# An antibody Fv against cytochrome c oxidase assembly factor 6 homolog

The site on cytochrome c oxidase assembly factor 6 homolog posed a mixed chemical problem. Its largely helical surface set lysines and arginines among aromatic rings, so a binder had to cover nonpolar patches while leaving the neighboring charges either paired or solvated. Every structure and binding outcome described here was computed, and none was measured.

Target sequence: MSFPKKEQRTKCYSARDEYWNCLDQNQDKNEKEADQVCSKFRNLFEQQCPAQWVSHFSRKYKYLKFKEKMDAGFDPVLDDPSKNKKST

Starting Fv: VH: QVQLVQSGAEVKKPGSSVKVSCKASGYDFDDDFLHWVRQAPGQGLEWMGEILPDPSEADYNQRFKGRVTITADESTSTAYMELSSLRSEDTAVYYCAREEYDKGFSLAIWGQGTLVTVSS VL: DIVMTQTPLSLSVTPGQPASISCRSSQSLLDSDGKTYLHWYLQKPGQSPQLLIYEVSNRYSGVPDRFSGSGSGTDFTLKISRVEAEDVGVYYCMQTLLFPYTFGQGTKLEIK

Modelled complex:
């Protein structure tokens, strides 16, 4: 089995990005609620992309969100707790 | 037949950069992720990062981010790994490797390796 | 990072005898898709690594059936039913569940 042609790859990436955008706009919800709101986008993403790539991109999204938190400057070692909520 | 052929051995001074190439043949270069893995002498394997050649999206082991850049040139079916600010502990054999579909992101095909020696 | 721990680190085996190598991960390698992302490689002297087993127990194309993999969760085993001279090298387990992908430290197999 070969991977998708260029046109299909473009559709896959577009569906992924729309799904990721939906997830980004619903970060204030718990995971179950966000999944319900974004289910149409999730279904299209899963339909347009190879299953192995769906798995890869889903792991990548979670990693990117974790990395964004760390890059936003919170560092328990360096942050002064006197101005913020308890650092622990 | 699927093949990954890497550029030749390099000797570098500390503080410089090295760019290793990996030319693919026998498959569509855009079909799957290509990875870089290194092995210091007498040591184990260390994953450095990956790239999907189209649309040229790379992911890095955070240990190397800031020093490593992985790129791909679709027109020549060639991937590159550039490591900057070289230190003696970067002396290693650098491998490129690719996945095959539906094998759990395992590295099925490996290049022959490129020895990079960093010494004064 | 997921830490992969192999035991033993070195193994000396009489030709024709079985060998067994263990790999333990610092967390489960089972994903929500029902697959377990643990793989085994052999690096023969002077060569690149080669894939032996993917997803715990699936032999890669061309790998002899004397190689088998098993395990689940955090505990995995590679077995060689009858060691041959060509099996000499260093064996690595690898996880591909989470970035960064990580390898075990390797198990060197030698012939007595």
């Amino acid at each position: 089995m070969s991977f998708p042609k260029k046109e299909q790859r473009t559709k896959c990436y577009s569906a992924r990005d729309e799904y990721w955008n939906c997830l980004d706009q619903n970060q204030d919800k718990n995971e179950k609620e966000a999944d319900q709101v974004c289910s149409k986008f999730r279904n299209l993403f899963e339909q347009q992309c190879p299953a192995q790539w769906v798995s890869h991109f889903s792991r990548k999204y979670k990693y990117l969100k974790f990395k964004e938190k760390m890059d936003a400057g919170f560092d328990p070692v360096l942050d002064d707790p006197s101005k913020n909520k308890k650092s622990t | 037949q699927v093949q990954l052929v890497q550029s030749g051995a390099e000797v570098k001074k500390p503080g410089s950069s090295v760019k290793v190439s990996c030319k693919a043949s026998g498959y569509d270069f855009d079909d799957d992720f290509l990875h870089w893995v290194r092995q210091a002498p007498g040591q184990g394997l260390e994953w450095m990062g990956e790239i999907l050649p189209d649309p040229s999206e790379a992911d890095y082991n955070q240990r190397f981010k800031g020093r490593v850049t992985i790129t791909a040139d679709e027109s020549t079916s060639t991937a590159y790994m550039e490591l900057s600010s070289l230190r003696s502990e970067d002396t290693a054999v650098y491998y490129c490797a690719r996945e095959e579909y539906d094998k759990g992101f395992s590295l099925a095909i490996w290049g022959q390796g490129t020895l990079v020696t960093v010494s004064s | 990072d997921i830490v992969m721990t192999q035991t033993p680190l070195s193994l000396s085996v009489t030709p024709g005898q079985p060998a067994s190598i263990s790999c333990r991960s610092s967390q489960s390698l089972l994903d929500s898709d029902g697959k377990t992302y643990l793989h085994w490689y052999l690096q023969k002297p002077g060569q690149s690594p080669q894939l032996l087993i993917y997803e715990v127990s699936n032999r890669y194309s061309g790998v002899p059936d004397r190689f088998s993999g098993s395990g689940s969760g955090t505990d995995f085993t590679l077995k060689i039913s009858r060691v041959e001279a060509e099996d000499v090298g260093v064996y690595y387990c690898m996880q591909t569940l989470l970035f960064p992908y990580t390898f075990g430290q390797g198990t060197k197999l030698e012939i007595k």

Binder residues carry the prefix VH or VL, and those without one belong to the target. Numbering runs sequentially along each chain and follows no antibody scheme. Each candidate was made from, and compared with, the template, meaning the best design up to that point.

## Around target H56 and R9

VH F105Q, in CDR-H3, was predicted to improve binding. The phenylalanine had rested against Q52, S55, H56 and R59, whereas the glutamine touched only H56. Contacts also changed elsewhere: VH D31 gained a salt bridge to R9 and VL D33 a hydrogen bond to S55, while VH L52 parted from F57. The slimmer side chain may have let the surrounding loops settle more favorably. This candidate became the template.

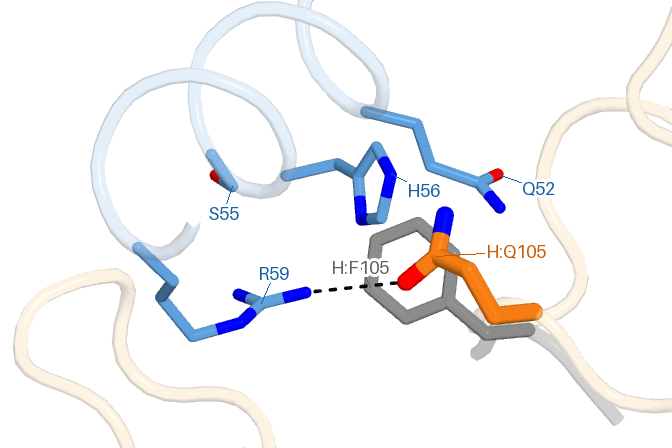
VH F105Q beside target Q52, S55, H56 and R59, with the old side chain in gray, the new one in orange and target residues in blue. Throughout, dashed lines are the polar contacts of just the one model drawn; the text goes by what most predictions agree on, which may be fewer bonds.

VH D31A, in CDR-H1, left predicted affinity about the same and was not adopted. Alanine kept the contact with F3 but gave up the salt bridge to R9. VH D28 paired with that arginine instead, which probably offset the loss.

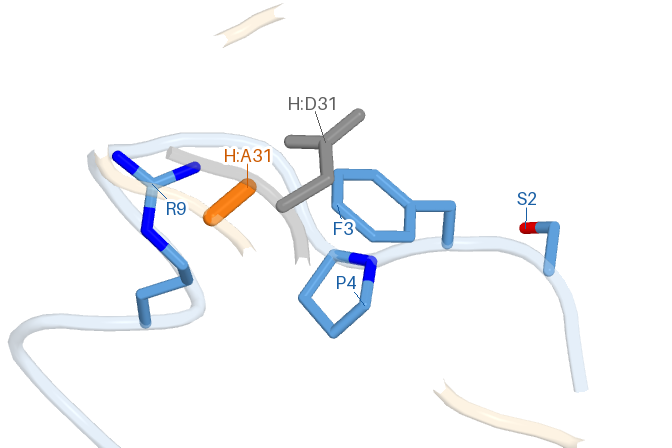
VH D31A with target S2, F3, P4 and R9.

With VL Y101E, in CDR-L3, predicted binding was far weaker. The tyrosine had formed a hydrogen bond to H56. The mutant could not be placed reliably on the target, so its contacts were unknown, but a shorter, charged side chain plausibly replaced neither the ring's bulk nor the hydroxyl's reach.

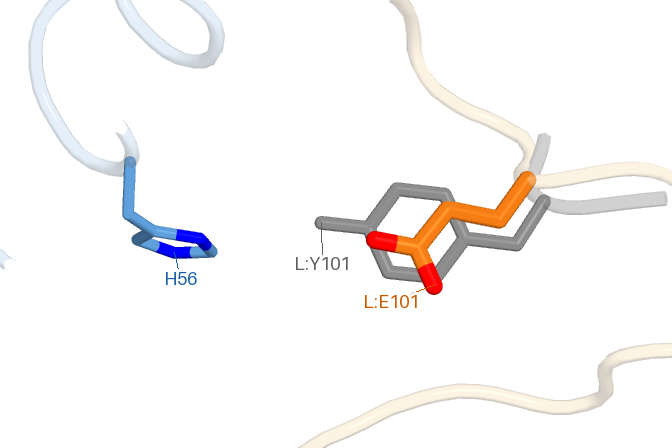
VL Y101E near target H56.

VH Q105Y scored far below the template. Glutamine had lain against H56, and with tyrosine no dependable model of the complex emerged. Phenylalanine had been accommodated here in the starting design, so the extra hydroxyl may have overfilled a space already awkward for a ring.

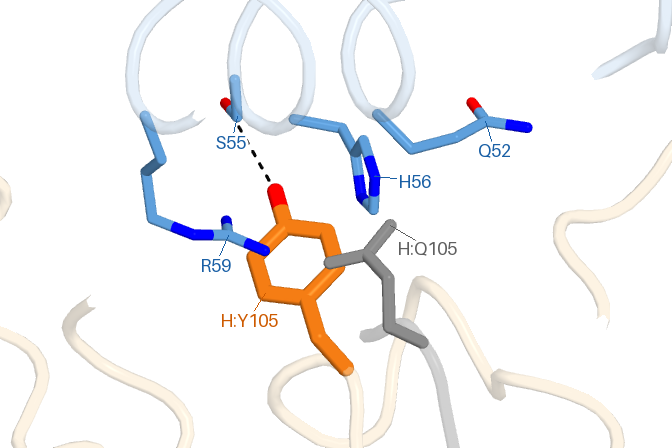
VH Q105Y among target Q52, S55, H56 and R59.

VL Y101F decreased predicted affinity. Without its hydroxyl, the residue lost the hydrogen bond to H56 and made no consistent target contact, although VH Q105 picked up a bond to that histidine. The penalty was milder than with glutamate, suggesting that both ring and hydroxyl were useful in this template.

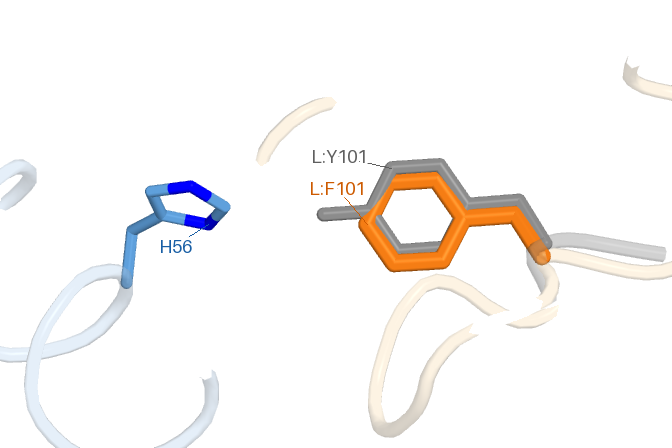
VL Y101F next to target H56.

## CDR-H1 and CDR-H2 near target Y13

VH D31A and VH P55I together made predicted binding much stronger, and both were carried forward. The alanine touched F3 and R9. The isoleucine, in CDR-H2, lay against Y13 as the proline had, while neighboring VH D54 now packed against Y13 and hydrogen-bonded to it through its side chain instead of its backbone. The bond from VL Y101 to H56 disappeared, so it was apparently dispensable in this setting.

Replacing a rigid proline may have let the loop fit Y13 better. VH D31A alone had been neutral, but VH P55I was not tested singly, so the gain could have required both.

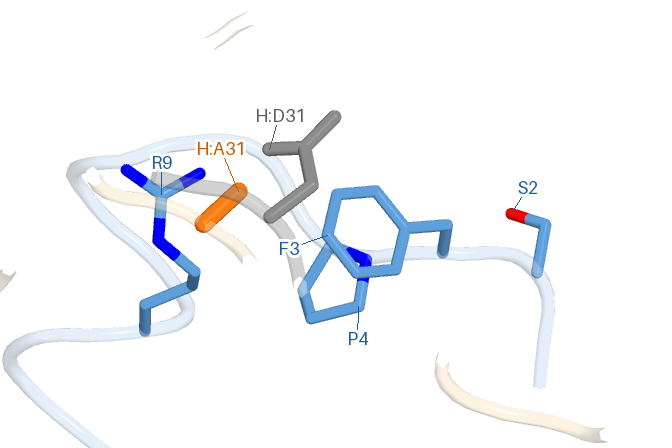
VH D31A, one mutation of the pair, with target S2, F3, P4 and R9.

The combination of VH F33E and VH D54V was predicted to impair binding severely. In the template, VH F33 had covered H56 and F57, and VH D54 had formed salt bridges with K6 and R9 besides engaging Y13. The candidate had no trustworthy binding orientation. It put a charge beside target rings and removed one from a basic patch, and either change could have been responsible.

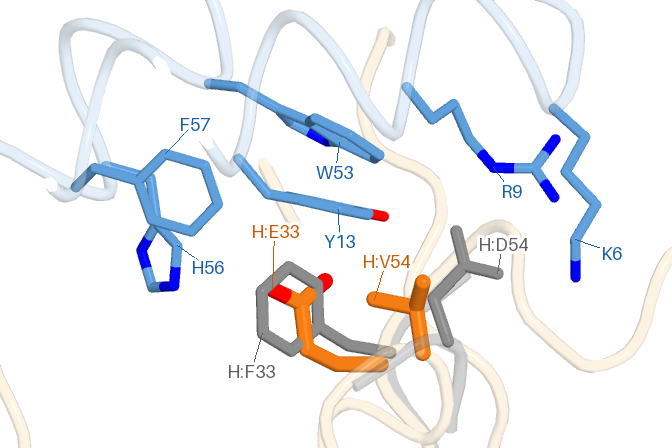
VH F33E and VH D54V laid onto the earlier design's pose, with target K6, R9, Y13, W53, H56 and F57.

Pairing VH D54F with VL Y101H sharply decreased predicted affinity. The phenylalanine leaned on K6, T10 and Y13, but could form neither the aspartate's salt bridges nor its hydrogen bond. VL Y101 had only grazed H56, and the histidine replacing it found no lasting contact. Lost charge pairing seemed the likelier cause, though this candidate could not separate the two mutations.

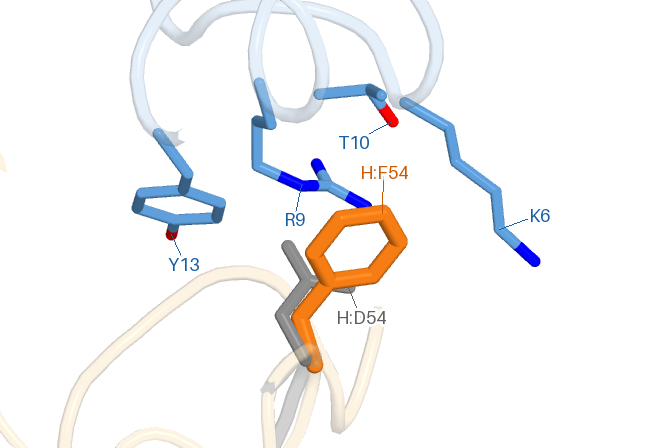
VH D54F against target K6, R9, T10 and Y13.

## In and around the target's Q52–R59 stretch

VL L98Q, in CDR-L3, scored level with the template, which stayed as it was. Neither leucine nor glutamine engaged the target consistently, which probably explained why the change in polarity mattered so little.

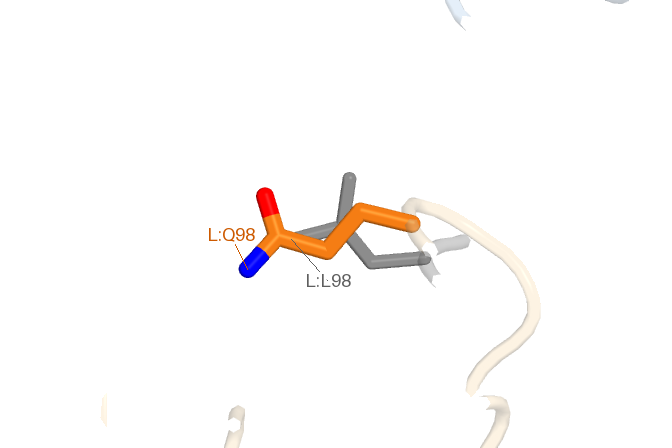
VL L98Q, with no target residue close enough to be drawn.

Predicted affinity increased with VH E50L, in CDR-H2, and the mutation joined the template. The glutamate had hydrogen-bonded to H56. Leucine made no persistent target contact, but VH Q105 took over as the histidine's partner. Burying a carboxylate is costly because it must shed water, so a neutral amide may have satisfied H56 more cheaply.

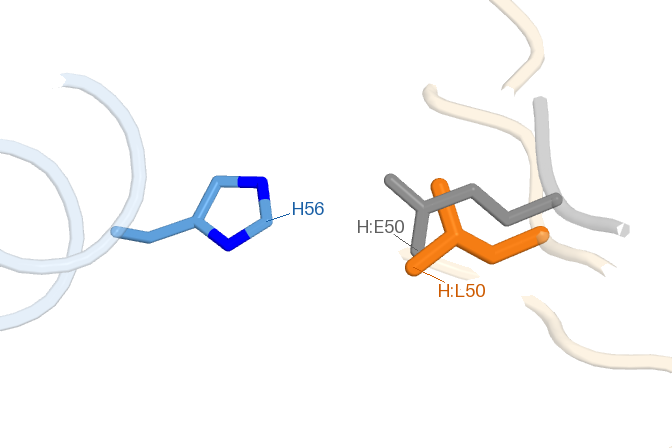
VH E50L near target H56.

VH K103P, in CDR-H3, gave much weaker predicted binding. The lysine's backbone had hydrogen-bonded to Q52, and proline lost that contact. VH Q105 also switched its hydrogen bond from H56 to R59. Proline lacks a backbone NH and restricts the chain's shape, so it likely disturbed the fit of the wider loop.

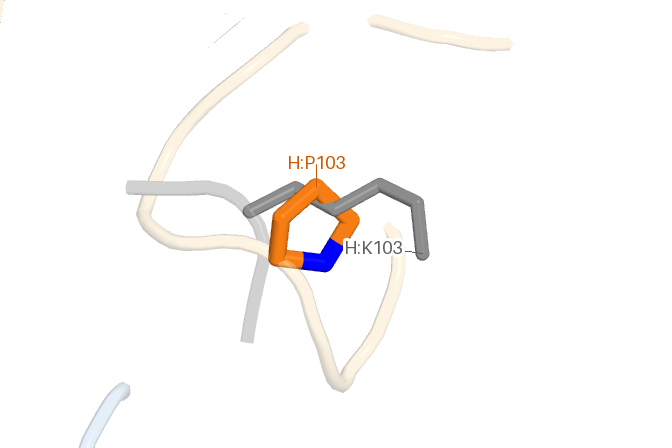
VH K103P, with the old binder laid onto the new pose and no target residue near enough to show.

The VH Q105H candidate scored far below the template. Glutamine had packed against H56 and hydrogen-bonded to it. Histidine touched Q52 and H56 but directed its hydrogen bonds to S55, R59 and the backbone of Q52. Meanwhile, VL D33 lost its bond to S55 and VL D31 its packing against R59. As with phenylalanine and tyrosine, a ring seemed to suit this position less well than a flexible amide, perhaps because it crowded the light chain's contacts.

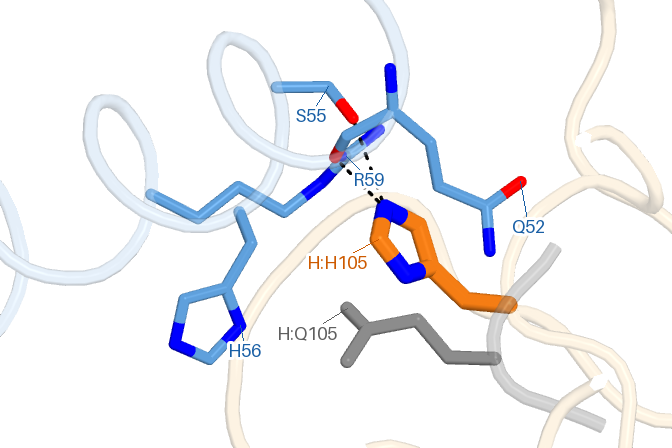
VH Q105H with target Q52, S55, H56 and R59.

## The target's aromatic and basic patches

Introducing VH A31V with VH F33I greatly decreased predicted affinity. Valine kept the alanine's contact with F3 but not with R9. Isoleucine reached only H56, where phenylalanine had spanned W53, H56 and F57. The Fv shifted on the target, and the salt bridge from VH D28 to R9 broke. A branched side chain was probably a poor substitute for a broad ring, but neither mutation was tested alone.

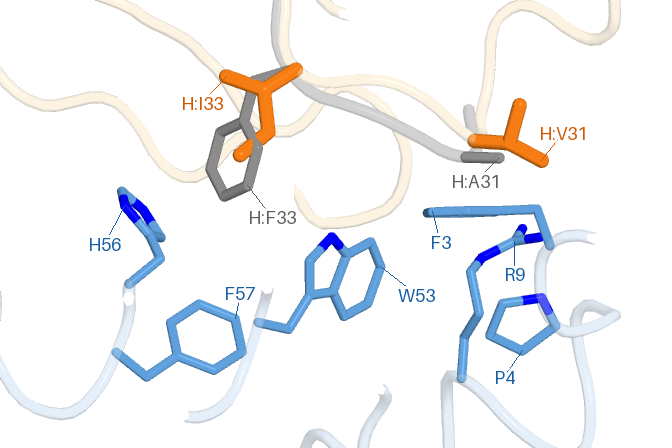
VH A31V and VH F33I with target F3, P4, R9, W53, H56 and F57.

Predicted binding was far weaker when VH D32Y was combined with VL L98Q. The CDR-H1 aspartate had only brushed W53, and the tyrosine held no regular contact, while the new glutamine came just within reach of R59. These contacts did not explain the result. The neutral outcome of VL L98Q on an earlier template pointed tentatively to VH D32Y or to the combination.

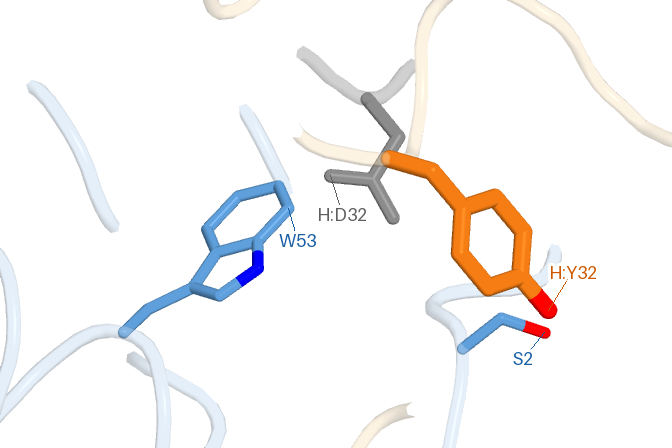
VH D32Y near target S2 and W53.

VH Q105H together with VL D31Y, in CDR-L1, was predicted to impair binding heavily. The histidine again hydrogen-bonded to R59 instead of H56. The tyrosine lay against R59 but could not replace the aspartate's salt bridge, and the binding orientation moved. Because VH Q105H had been very damaging alone, the separate cost of VL D31Y remained unknown.

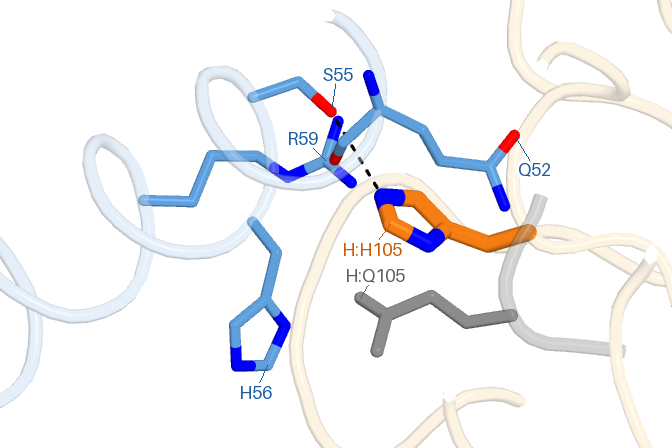
VH Q105H in the double mutant, beside target Q52, S55, H56 and R59.

VL F99M, in CDR-L3, scored below the template. Phenylalanine had touched both H56 and Y63, while methionine kept Y63 and exchanged H56 for K60. A flexible chain presumably matched the two target rings less well than a flat aromatic face.

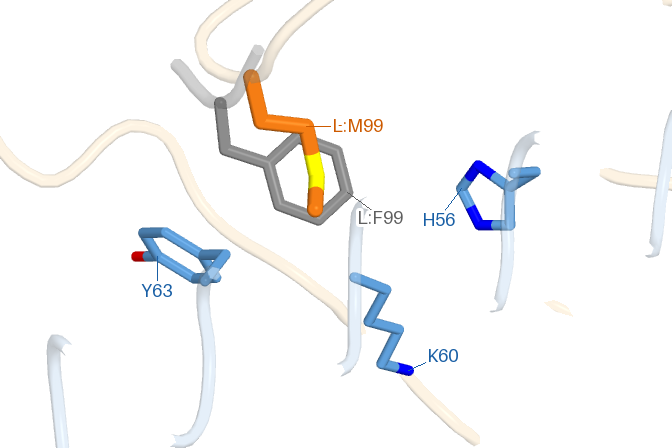
VL F99M with target H56, K60 and Y63.

VH D54F on its own made predicted binding far weaker. The aspartate had paired with K6 and R9 and hydrogen-bonded to Y13, and the mutant yielded no reliable bound structure. Together with the earlier valine and phenylalanine candidates, this suggested that nonpolar bulk could not stand in for a small acid at this position.

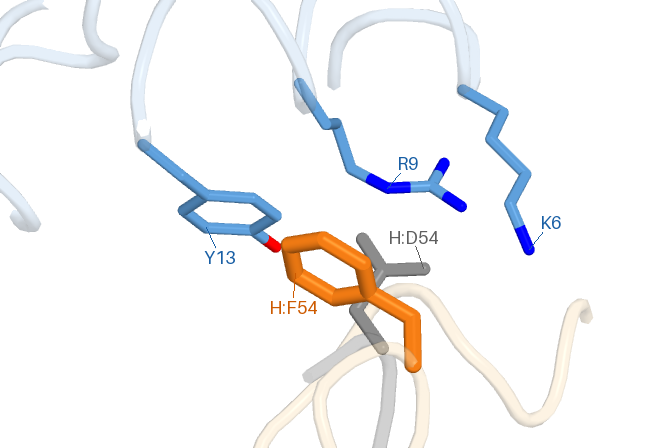
VH D54F laid onto the earlier design's pose, with target K6, R9 and Y13.

## The whole interface

The best design carried VH D31A, VH E50L, VH P55I and VH F105Q, with VL unchanged. It scored far above the starting Fv, and its interface was predicted with confidence.

Final Fv: VH: QVQLVQSGAEVKKPGSSVKVSCKASGYDFDADFLHWVRQAPGQGLEWMGLILPDISEADYNQRFKGRVTITADESTSTAYMELSSLRSEDTAVYYCAREEYDKGQSLAIWGQGTLVTVSS VL: DIVMTQTPLSLSVTPGQPASISCRSSQSLLDSDGKTYLHWYLQKPGQSPQLLIYEVSNRYSGVPDRFSGSGSGTDFTLKISRVEAEDVGVYYCMQTLLFPYTFGQGTKLEIK

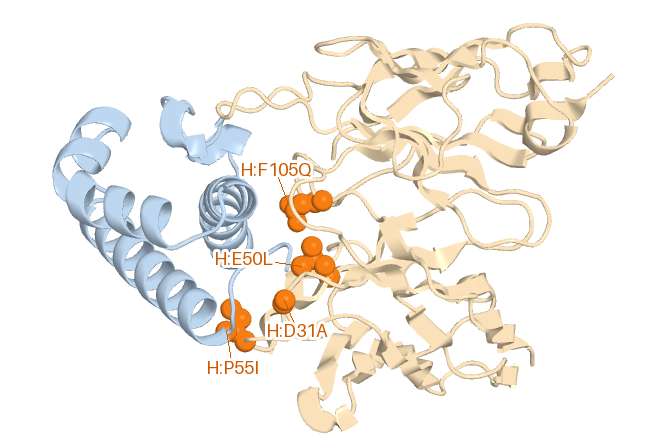
The final complex, with the target in pale blue, the binder in pale orange and the side chains that differ from the start as orange spheres.

The predictions favored acids facing the target's basic residues, most clearly VH D54 at K6 and R9. The final model also paired VH D28 with R9, VH D30 with K6, VH E57 with R16 and K60, VH D59 with K60 and VL D31 with R59, though none of these was tested individually. Aromatic side chains were favored against the target's rings: VL F99 at H56 and Y63 and, on evidence from double mutants only, VH F33 at W53, H56 and F57.

Near H56, the preferred arrangement was a flexible, neutral glutamine at VH 105 with a nonpolar leucine at VH 50. Isoleucine at VH 55, against Y13, was favored in combination with a small alanine at VH 31. The predictions argued against rings at VH 105, nonpolar replacements at VH 54, glutamate or phenylalanine in place of VL Y101, and proline at VH 103, where the backbone bonded to Q52.